# Side-chain substitutions in a minibinder against a DUF6950 family protein

The target was a DUF6950 family protein from Alphaproteobacteria, or possibly one domain of it, with the sequence: MHLDDYLDAASRRPWIYGGGHDGWQGHDCTLFLANWAHSFGRGDPGVYRGSYATKEEAVAIIERARGLVPLIMTALVNVGWRGRDGDPQDGDIGVVVCDGIDVGAIRRGRRWIIADEHQLAHLPGNLFIRTVWHP

The starting design was an 85-residue minibinder with the sequence: SDEELAKALAEEFKKLFPDPSDREGIMKLAKWAGGILAFAELLEKKGNKKAAKVSKLAAKLLKKALRKKYPNDPELEAEFKKYPD

This is the structural model for those sequences.
Amino acid sequence: MHLDDYLDAASRRPWIYGGGHDGWQGHDCTLFLANWAHSFGRGDPGVYRGSYATKEEAVAIIERARGLVPLIMTALVNVGWRGRDGDPQDGDIGVVVCDGIDVGAIRRGRRWIIADEHQLAHLPGNLFIRTVWHP
Amino acid sequence: SDEELAKALAEEFKKLFPDPSDREGIMKLAKWAGGILAFAELLEKKGNKKAAKVSKLAAKLLKKALRKKYPNDPELEAEFKKYPD
């Protein structure tokens, strides 16, 4: 799937922690990333999909993994993604720091795209990068 | 192979803390090995046995690498005791 087609579809997707009953009715901040990676046809990295329904449960999953980086890295490498040693490219997934907080994002042009409860937000492309993965 | 994927995953984690003198980074890597094991338990419960196996093996590789670089390190061993092998 082309990145811009994905982002357009994702901009209309309902916010539902865990994605809803079957995990595909909506997305949240991490399932936004998982849905993009899933579109590459190598398996679904959204391993917690459908297993939680609240913000508190989502936070607990991240805490059990000891952070957003280990959670996302483990999920993505298992479906064939790898760390990029150079500058981010369109369609890469990364963990960046925004206002002192780790956030998972998709690279598009000179911006980092995140899903929040109300919209897809466009963050500056020059935020500090913890790590970046490519398909 | 699952072994090659586990090595790749362990290497991705090690890349994030390349400085052997960065004590805070080394301890974070030790904690992340525990996080990988917790993730692997959920993968297994969800029926994803391949990803669970890969993740468990990657955690073992990380612990082995840390023990090799920092032998007889009581702070590191205390962290490893917080989670099952």

The site centred on a helical stretch of the target bearing Val69, Pro70, Leu71, Met73, Thr74, Val77 and Asn78. Around it lay Arg64, Ala65 and Arg66, the loop residues Val47, Tyr48, Arg82, Gly83 and Asp85, and a strand carrying Arg130 and Thr131. The binder's first helix lay along target Met73 and Val77, its second ran from Arg66 to Tyr48, and its third touched Asn78.

All structures and outcomes described here were computed, and no affinity was measured. Each variant was made from, and compared with, the best design up to that point, called the baseline.

1. Phe13Leu, in the binder's first helix, was predicted to be deleterious. Phenylalanine had rested against target Pro70 and Met73, whereas leucine reached only the methionine, and the hydrogen bond from binder Ser55 to target Asn78 also disappeared. Aromatic rings stack well on proline, so the loss of that pairing probably contributed. The starting design remained the baseline.

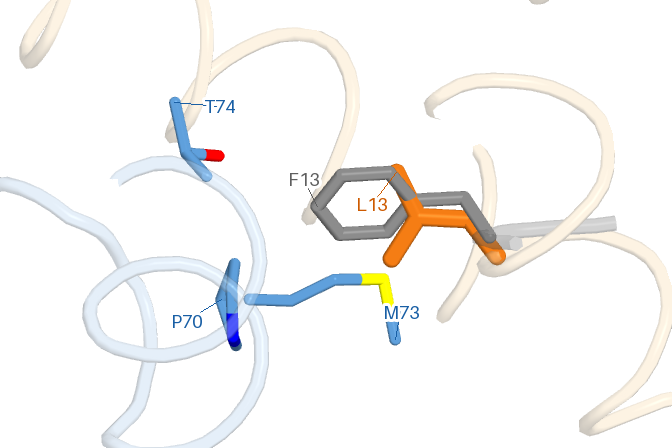
Phe13Leu beside target Pro70, Met73 and Thr74, with the old side chain in gray, the new one in orange and the target's residues in blue. In every panel, a dashed line is a polar contact in that particular model; the text counts only contacts that most of the models share.

2. Leu9Phe, one turn earlier in that helix, was predicted to be strongly deleterious. Both side chains met target Met73, Thr74 and Val77, but with phenylalanine present, binder Glu12 lost its hydrogen bond to the backbone of target Gly83 and binder Leu16 left Met73. The larger ring may have wedged the helix away from the surface. Leucine was retained.

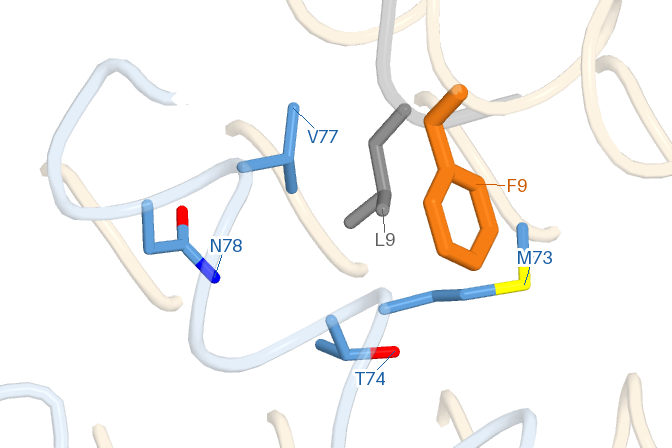
Leu9Phe with target Met73, Thr74, Val77 and Asn78.

3. Ala51Glu, in the third helix, was predicted to be neutral. Glutamate touched target Asn78 just as alanine had, and its carboxylate found no partner. The added length and charge apparently brought nothing useful, and the baseline was unchanged.

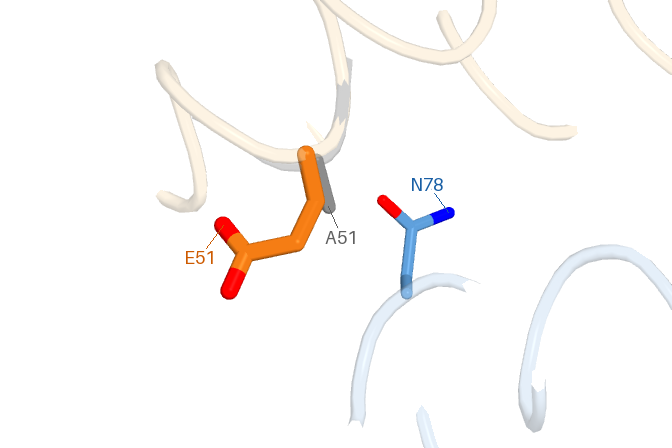
Ala51Glu next to target Asn78.

4. For Ala51Leu, the predicted effect was beneficial. Leucine kept the contact with target Asn78 and extended to Val47 and Thr74, whose methyl groups suit a branched hydrocarbon. In the first helix, binder Glu12 gained contact with target Val77 and Arg82, and Leu16 with Thr131. Covering more nonpolar surface seems to have outweighed the loss of the Ser55 hydrogen bond and of binder Phe39's contacts with target Val47 and Ala75. This variant became the baseline.

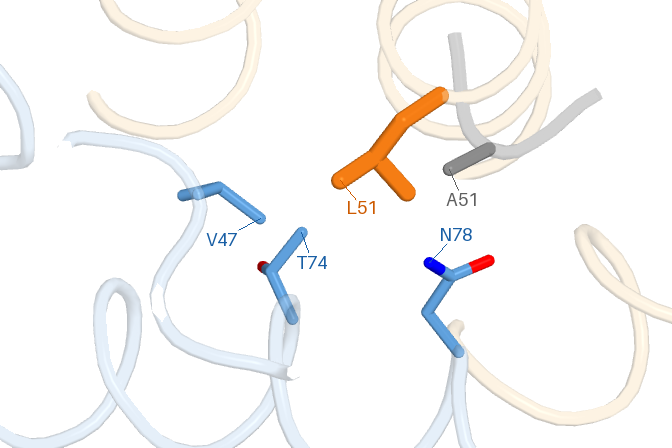
Ala51Leu among target Val47, Thr74 and Asn78.

5. Ala8Thr, in the first helix, was predicted to be beneficial. Alanine had only grazed target Val77 and Arg82, while threonine settled against Arg82. An arginine offers a hydrocarbon stem as well as a charged tip, and the slightly larger side chain probably closed a gap beside it. Thr8 joined Leu51 in the baseline.

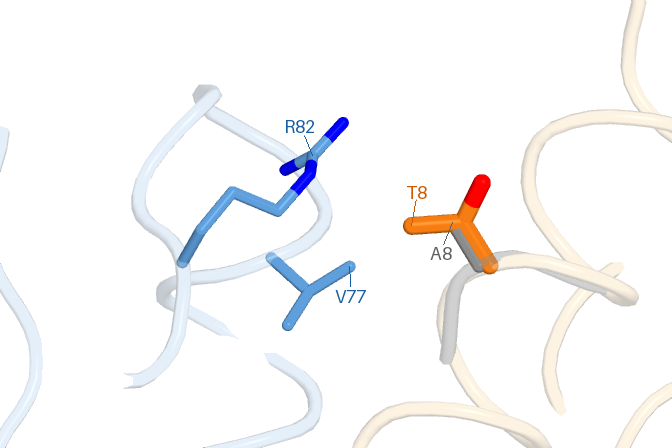
Ala8Thr near target Val77 and Arg82.

6. The prediction for Ala38Pro, in the second helix, was deleterious. Like alanine in this baseline, proline scarcely reached target Arg64. Binder Lys15 gained a hydrogen bond to the backbone of target Gly83, but the backbone hydrogen bond from binder Leu43 to target Tyr48 was lost. Proline lacks the amide hydrogen that a helix needs and may have distorted this segment. It was not carried forward.

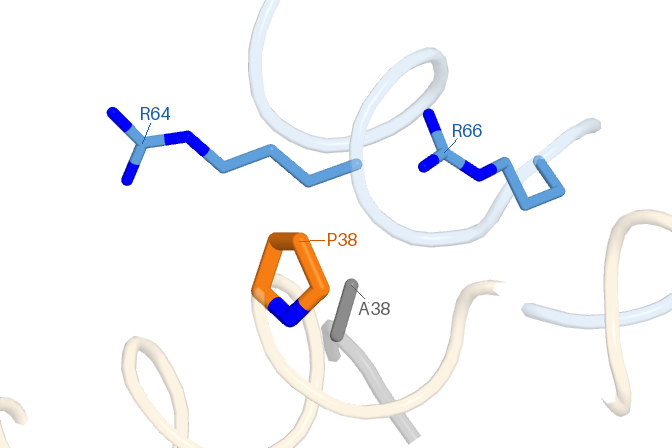
Ala38Pro with target Arg64 and Arg66.

7. Lys50Ile, in the third helix, was predicted to be deleterious. Lysine had brushed target Asn78, and isoleucine made no consistent contact with the target. Some distance away, binder Trp32 ceased to lie against target Arg66. A β-branched, nonpolar residue may fit an exposed helical position poorly, although the local contacts did not explain the result. Lysine stayed.

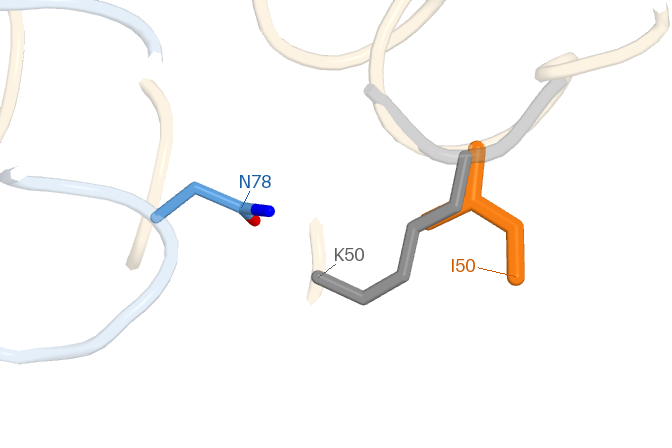
Lys50Ile beside target Asn78.

8. Tyr83Phe, in a loop near the binder's C-terminus, had a neutral predicted effect. Either ring lay against target Arg66, suggesting that the hydroxyl contributed little. Binder Lys15 gained a hydrogen bond to the backbone of target Gly83, while binder Lys31 lost contact with Arg66. The baseline kept its tyrosine.

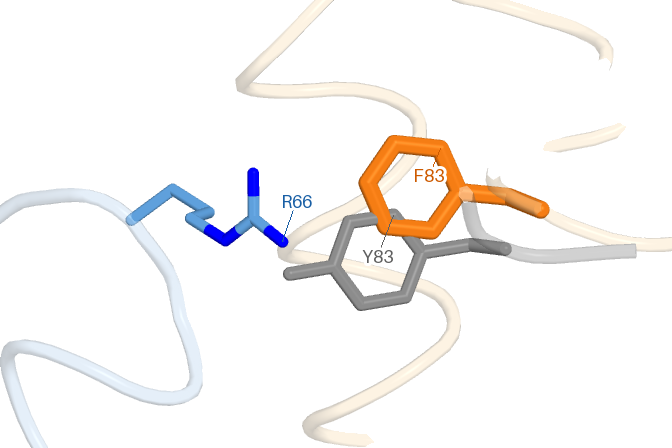
Tyr83Phe next to target Arg66.

9. Leu51Ala, which restored the original residue with Thr8 now present, was predicted to be deleterious. Alanine gave up target Val47 and Thr74 and touched only Asn78. Binder Leu5 also lost target Val77 and Asn78, and Glu12 lost Val77. The Ser55 hydrogen bond and a salt bridge from binder Lys15 to target Asp85 returned, but these polar contacts apparently could not replace the nonpolar packing. Leu51 was retained.

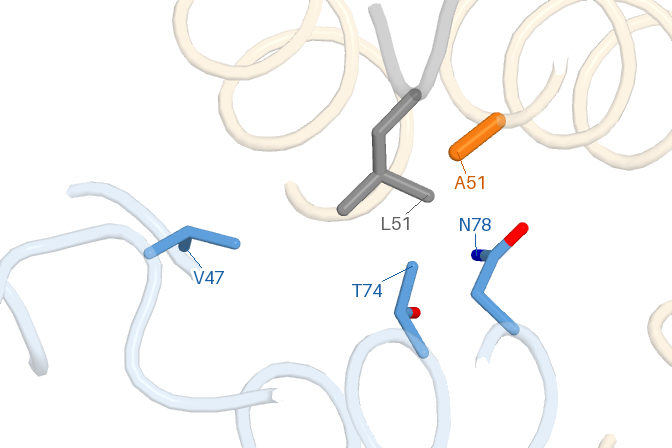
Leu51Ala with target Val47, Thr74 and Asn78.

10. Gly35Phe, in the second helix, was predicted to be strongly deleterious. Glycine had lain in faint contact with target Arg64, Ala65 and Arg66. The new ring pressed against Ala65, Arg66 and Pro70, but binder Trp32 lost its hydrogen bond to the Arg66 backbone and binder Lys31 lost contact with that arginine. Binder Lys28 also moved away from the like charge of target Arg130. The ring probably obstructed the close approach of the helix, and the variant was discarded.

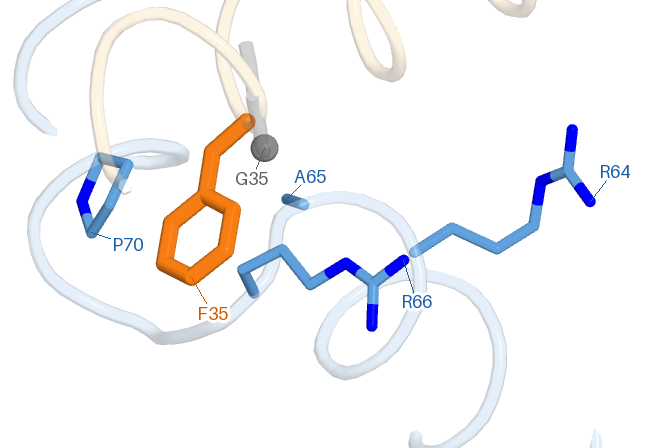
Gly35Phe among target Arg64, Ala65, Arg66 and Pro70.

11. For Gly35Ser, too, the prediction was strongly deleterious. Serine touched target Ala65 and Arg66 and formed a hydrogen bond to the Ala65 backbone, and binder Glu79 gained a salt bridge with Arg66. However, binder Lys31 and Trp32 no longer packed against Arg66, and the backbone hydrogen bond from binder Leu43 to target Tyr48 broke. Since a small polar residue and a large aromatic one both fared badly, there appeared to be little room for any side chain here. Gly35 remained.

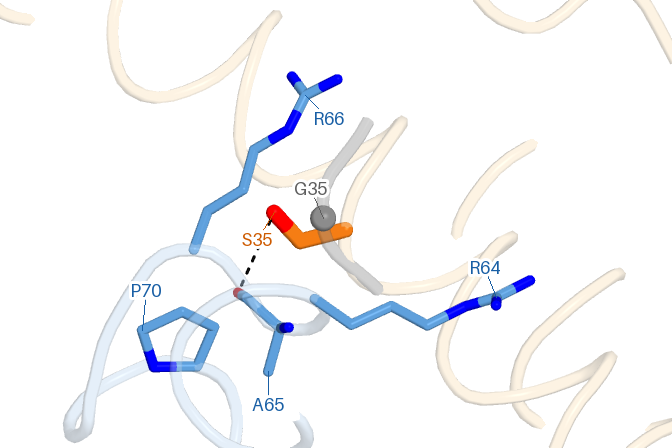
Gly35Ser among target Arg64, Ala65, Arg66 and Pro70.

12. Leu51Phe was predicted to be deleterious. The ring kept leucine's contacts with target Val47 and Asn78 but met Ala75 in place of Thr74. Elsewhere, binder Leu16 left target Thr131, Lys31 left Arg66, and Lys28 drew away from Arg130. Hydrophobicity alone seemed insufficient, as the flat, bulky ring presumably fitted less well than leucine. The baseline was unchanged.

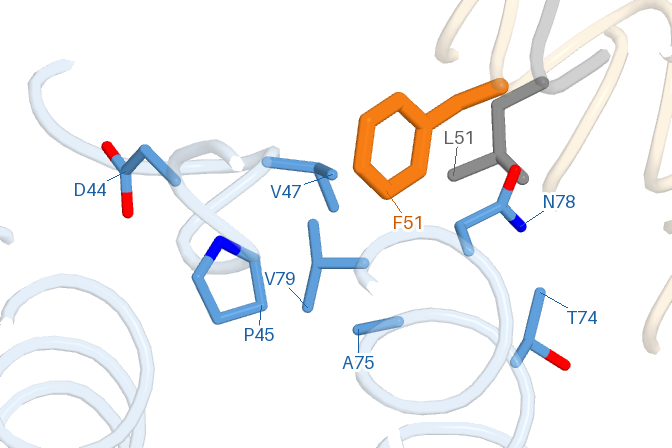
Leu51Phe surrounded by target Asp44, Pro45, Val47, Thr74, Ala75, Asn78 and Val79.

13. Ala38Asp was neutral in the prediction. Where alanine had hardly met target Arg64, aspartate made a backbone hydrogen bond with it and a salt bridge with Arg66. At the same time, binder Tyr83 lost its contact with Arg66. The acid suited this basic patch, but it may simply have traded one interaction with the arginine for another. Alanine was kept.

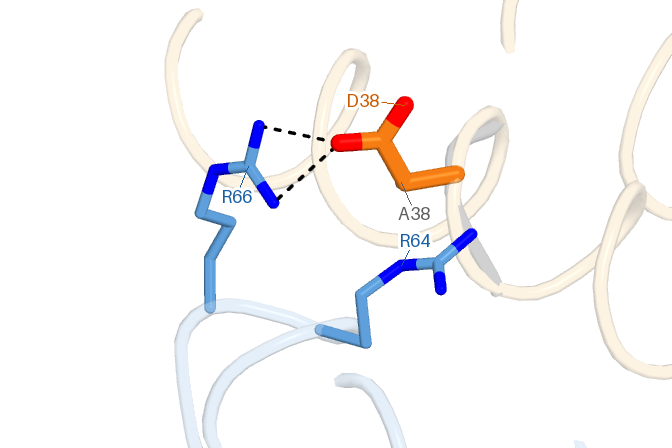
Ala38Asp with target Arg64 and Arg66.

14. Lys31Glu, a charge reversal in the second helix, was predicted to be neutral. Glutamate lay against target Arg66 as lysine had, without forming a salt bridge, which suggests that the contact depended on the hydrocarbon portion common to both. Binder Lys28 was no longer close to target Arg130, yet easing that potential repulsion brought no evident gain. The substitution was not adopted.

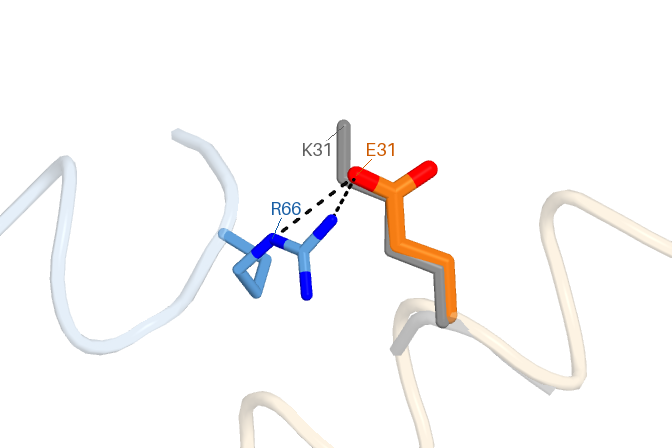
Lys31Glu next to target Arg66.

15. A deleterious effect was predicted for Leu51Gln. Glutamine touched target Asn78 but lost Val47 and Thr74, leaving it with the same contact as alanine and glutamate. Binder Leu5 also lost target Asn78, Leu16 lost Thr131, and Phe39 exchanged Ala65 for Ala75. Glutamine is close to leucine in size, so the difference probably lay in its unbranched shape and polar end. Leucine again stayed.

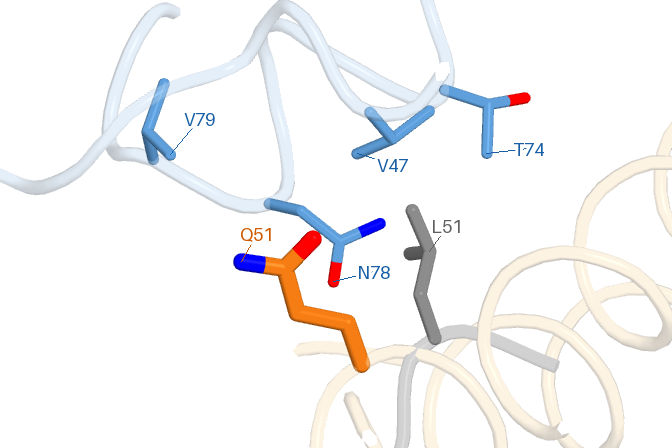
Leu51Gln with target Val47, Thr74, Asn78 and Val79.

16. Ala38Tyr was predicted to be deleterious. Tyrosine lay against target Arg64, which alanine had only skimmed, and binder Lys46 gained a hydrogen bond to the backbone of target Arg49. However, binder Lys82 came close to the like charge of target Arg66, and the backbone hydrogen bond from binder Leu43 to target Tyr48 was lost. Proline at this position had cost the same bond, whereas the neutral aspartate had preserved it, so a shift of the second helix was a plausible cause. The baseline retained Ala38.

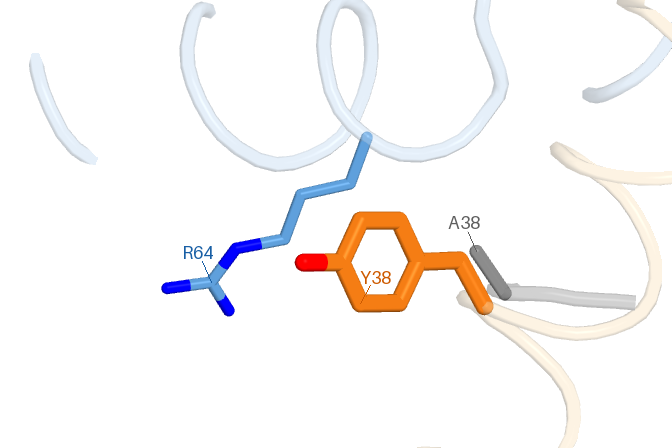
Ala38Tyr beside target Arg64.

17. Trp32Phe, in the second helix, was predicted to be strongly deleterious. Phenylalanine still covered target Val69 and Pro70, but it neither packed against Arg66 nor formed a hydrogen bond to its backbone. Binder Lys31 also lost Arg66, Leu16 lost target Thr131, and Leu43 lost its hydrogen bond to Tyr48. The indole offers both a broad surface and an NH donor, and together these probably fixed the helix in place. Tryptophan was retained.

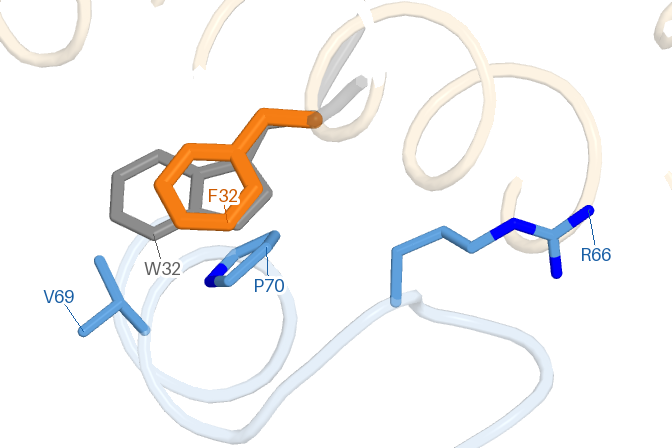
Trp32Phe with target Arg66, Val69 and Pro70.

The best design overall carried Ala8Thr/Ala51Leu. It was predicted to improve on the starting design, and its interface was modelled with confidence. Its sequence was: SDEELAKTLAEEFKKLFPDPSDREGIMKLAKWAGGILAFAELLEKKGNKKLAKVSKLAAKLLKKALRKKYPNDPELEAEFKKYPD

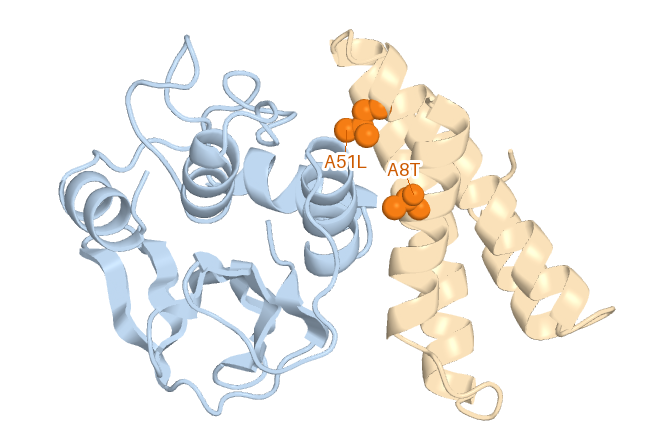
The final complex, with the target in pale blue, the binder in pale orange and the side chains that differ from the starting design as orange spheres.

Taken together, the predictions favored closely fitted nonpolar side chains along the target's Pro70 to Asn78 stretch. These were leucine at binder position 9 against Met73, Thr74 and Val77, phenylalanine at 13 over Pro70, and leucine at 51 reaching Val47 and Thr74. Near target Arg66, they favored tryptophan at 32, with its hydrogen bond to the target backbone, and glycine at 35. Threonine was preferred to alanine at 8, beside target Arg82. Binder Leu5, Glu12, Leu16, Phe39, Leu42 and Leu43 also contributed to the modelled interface, although they were never varied.

The predictions disfavored phenylalanine at 9 or 51, smaller side chains at 13 or 32, and alanine or glutamine in place of Leu51. They also went against either side chain tried at 35, proline or tyrosine at 38, and isoleucine at 50. Acidic residues at 31 and 38 and phenylalanine at 83 were tolerated without benefit. For this target, the models favored completing the nonpolar packing while leaving the second helix undisturbed, and no variant that added a salt bridge was predicted to be beneficial.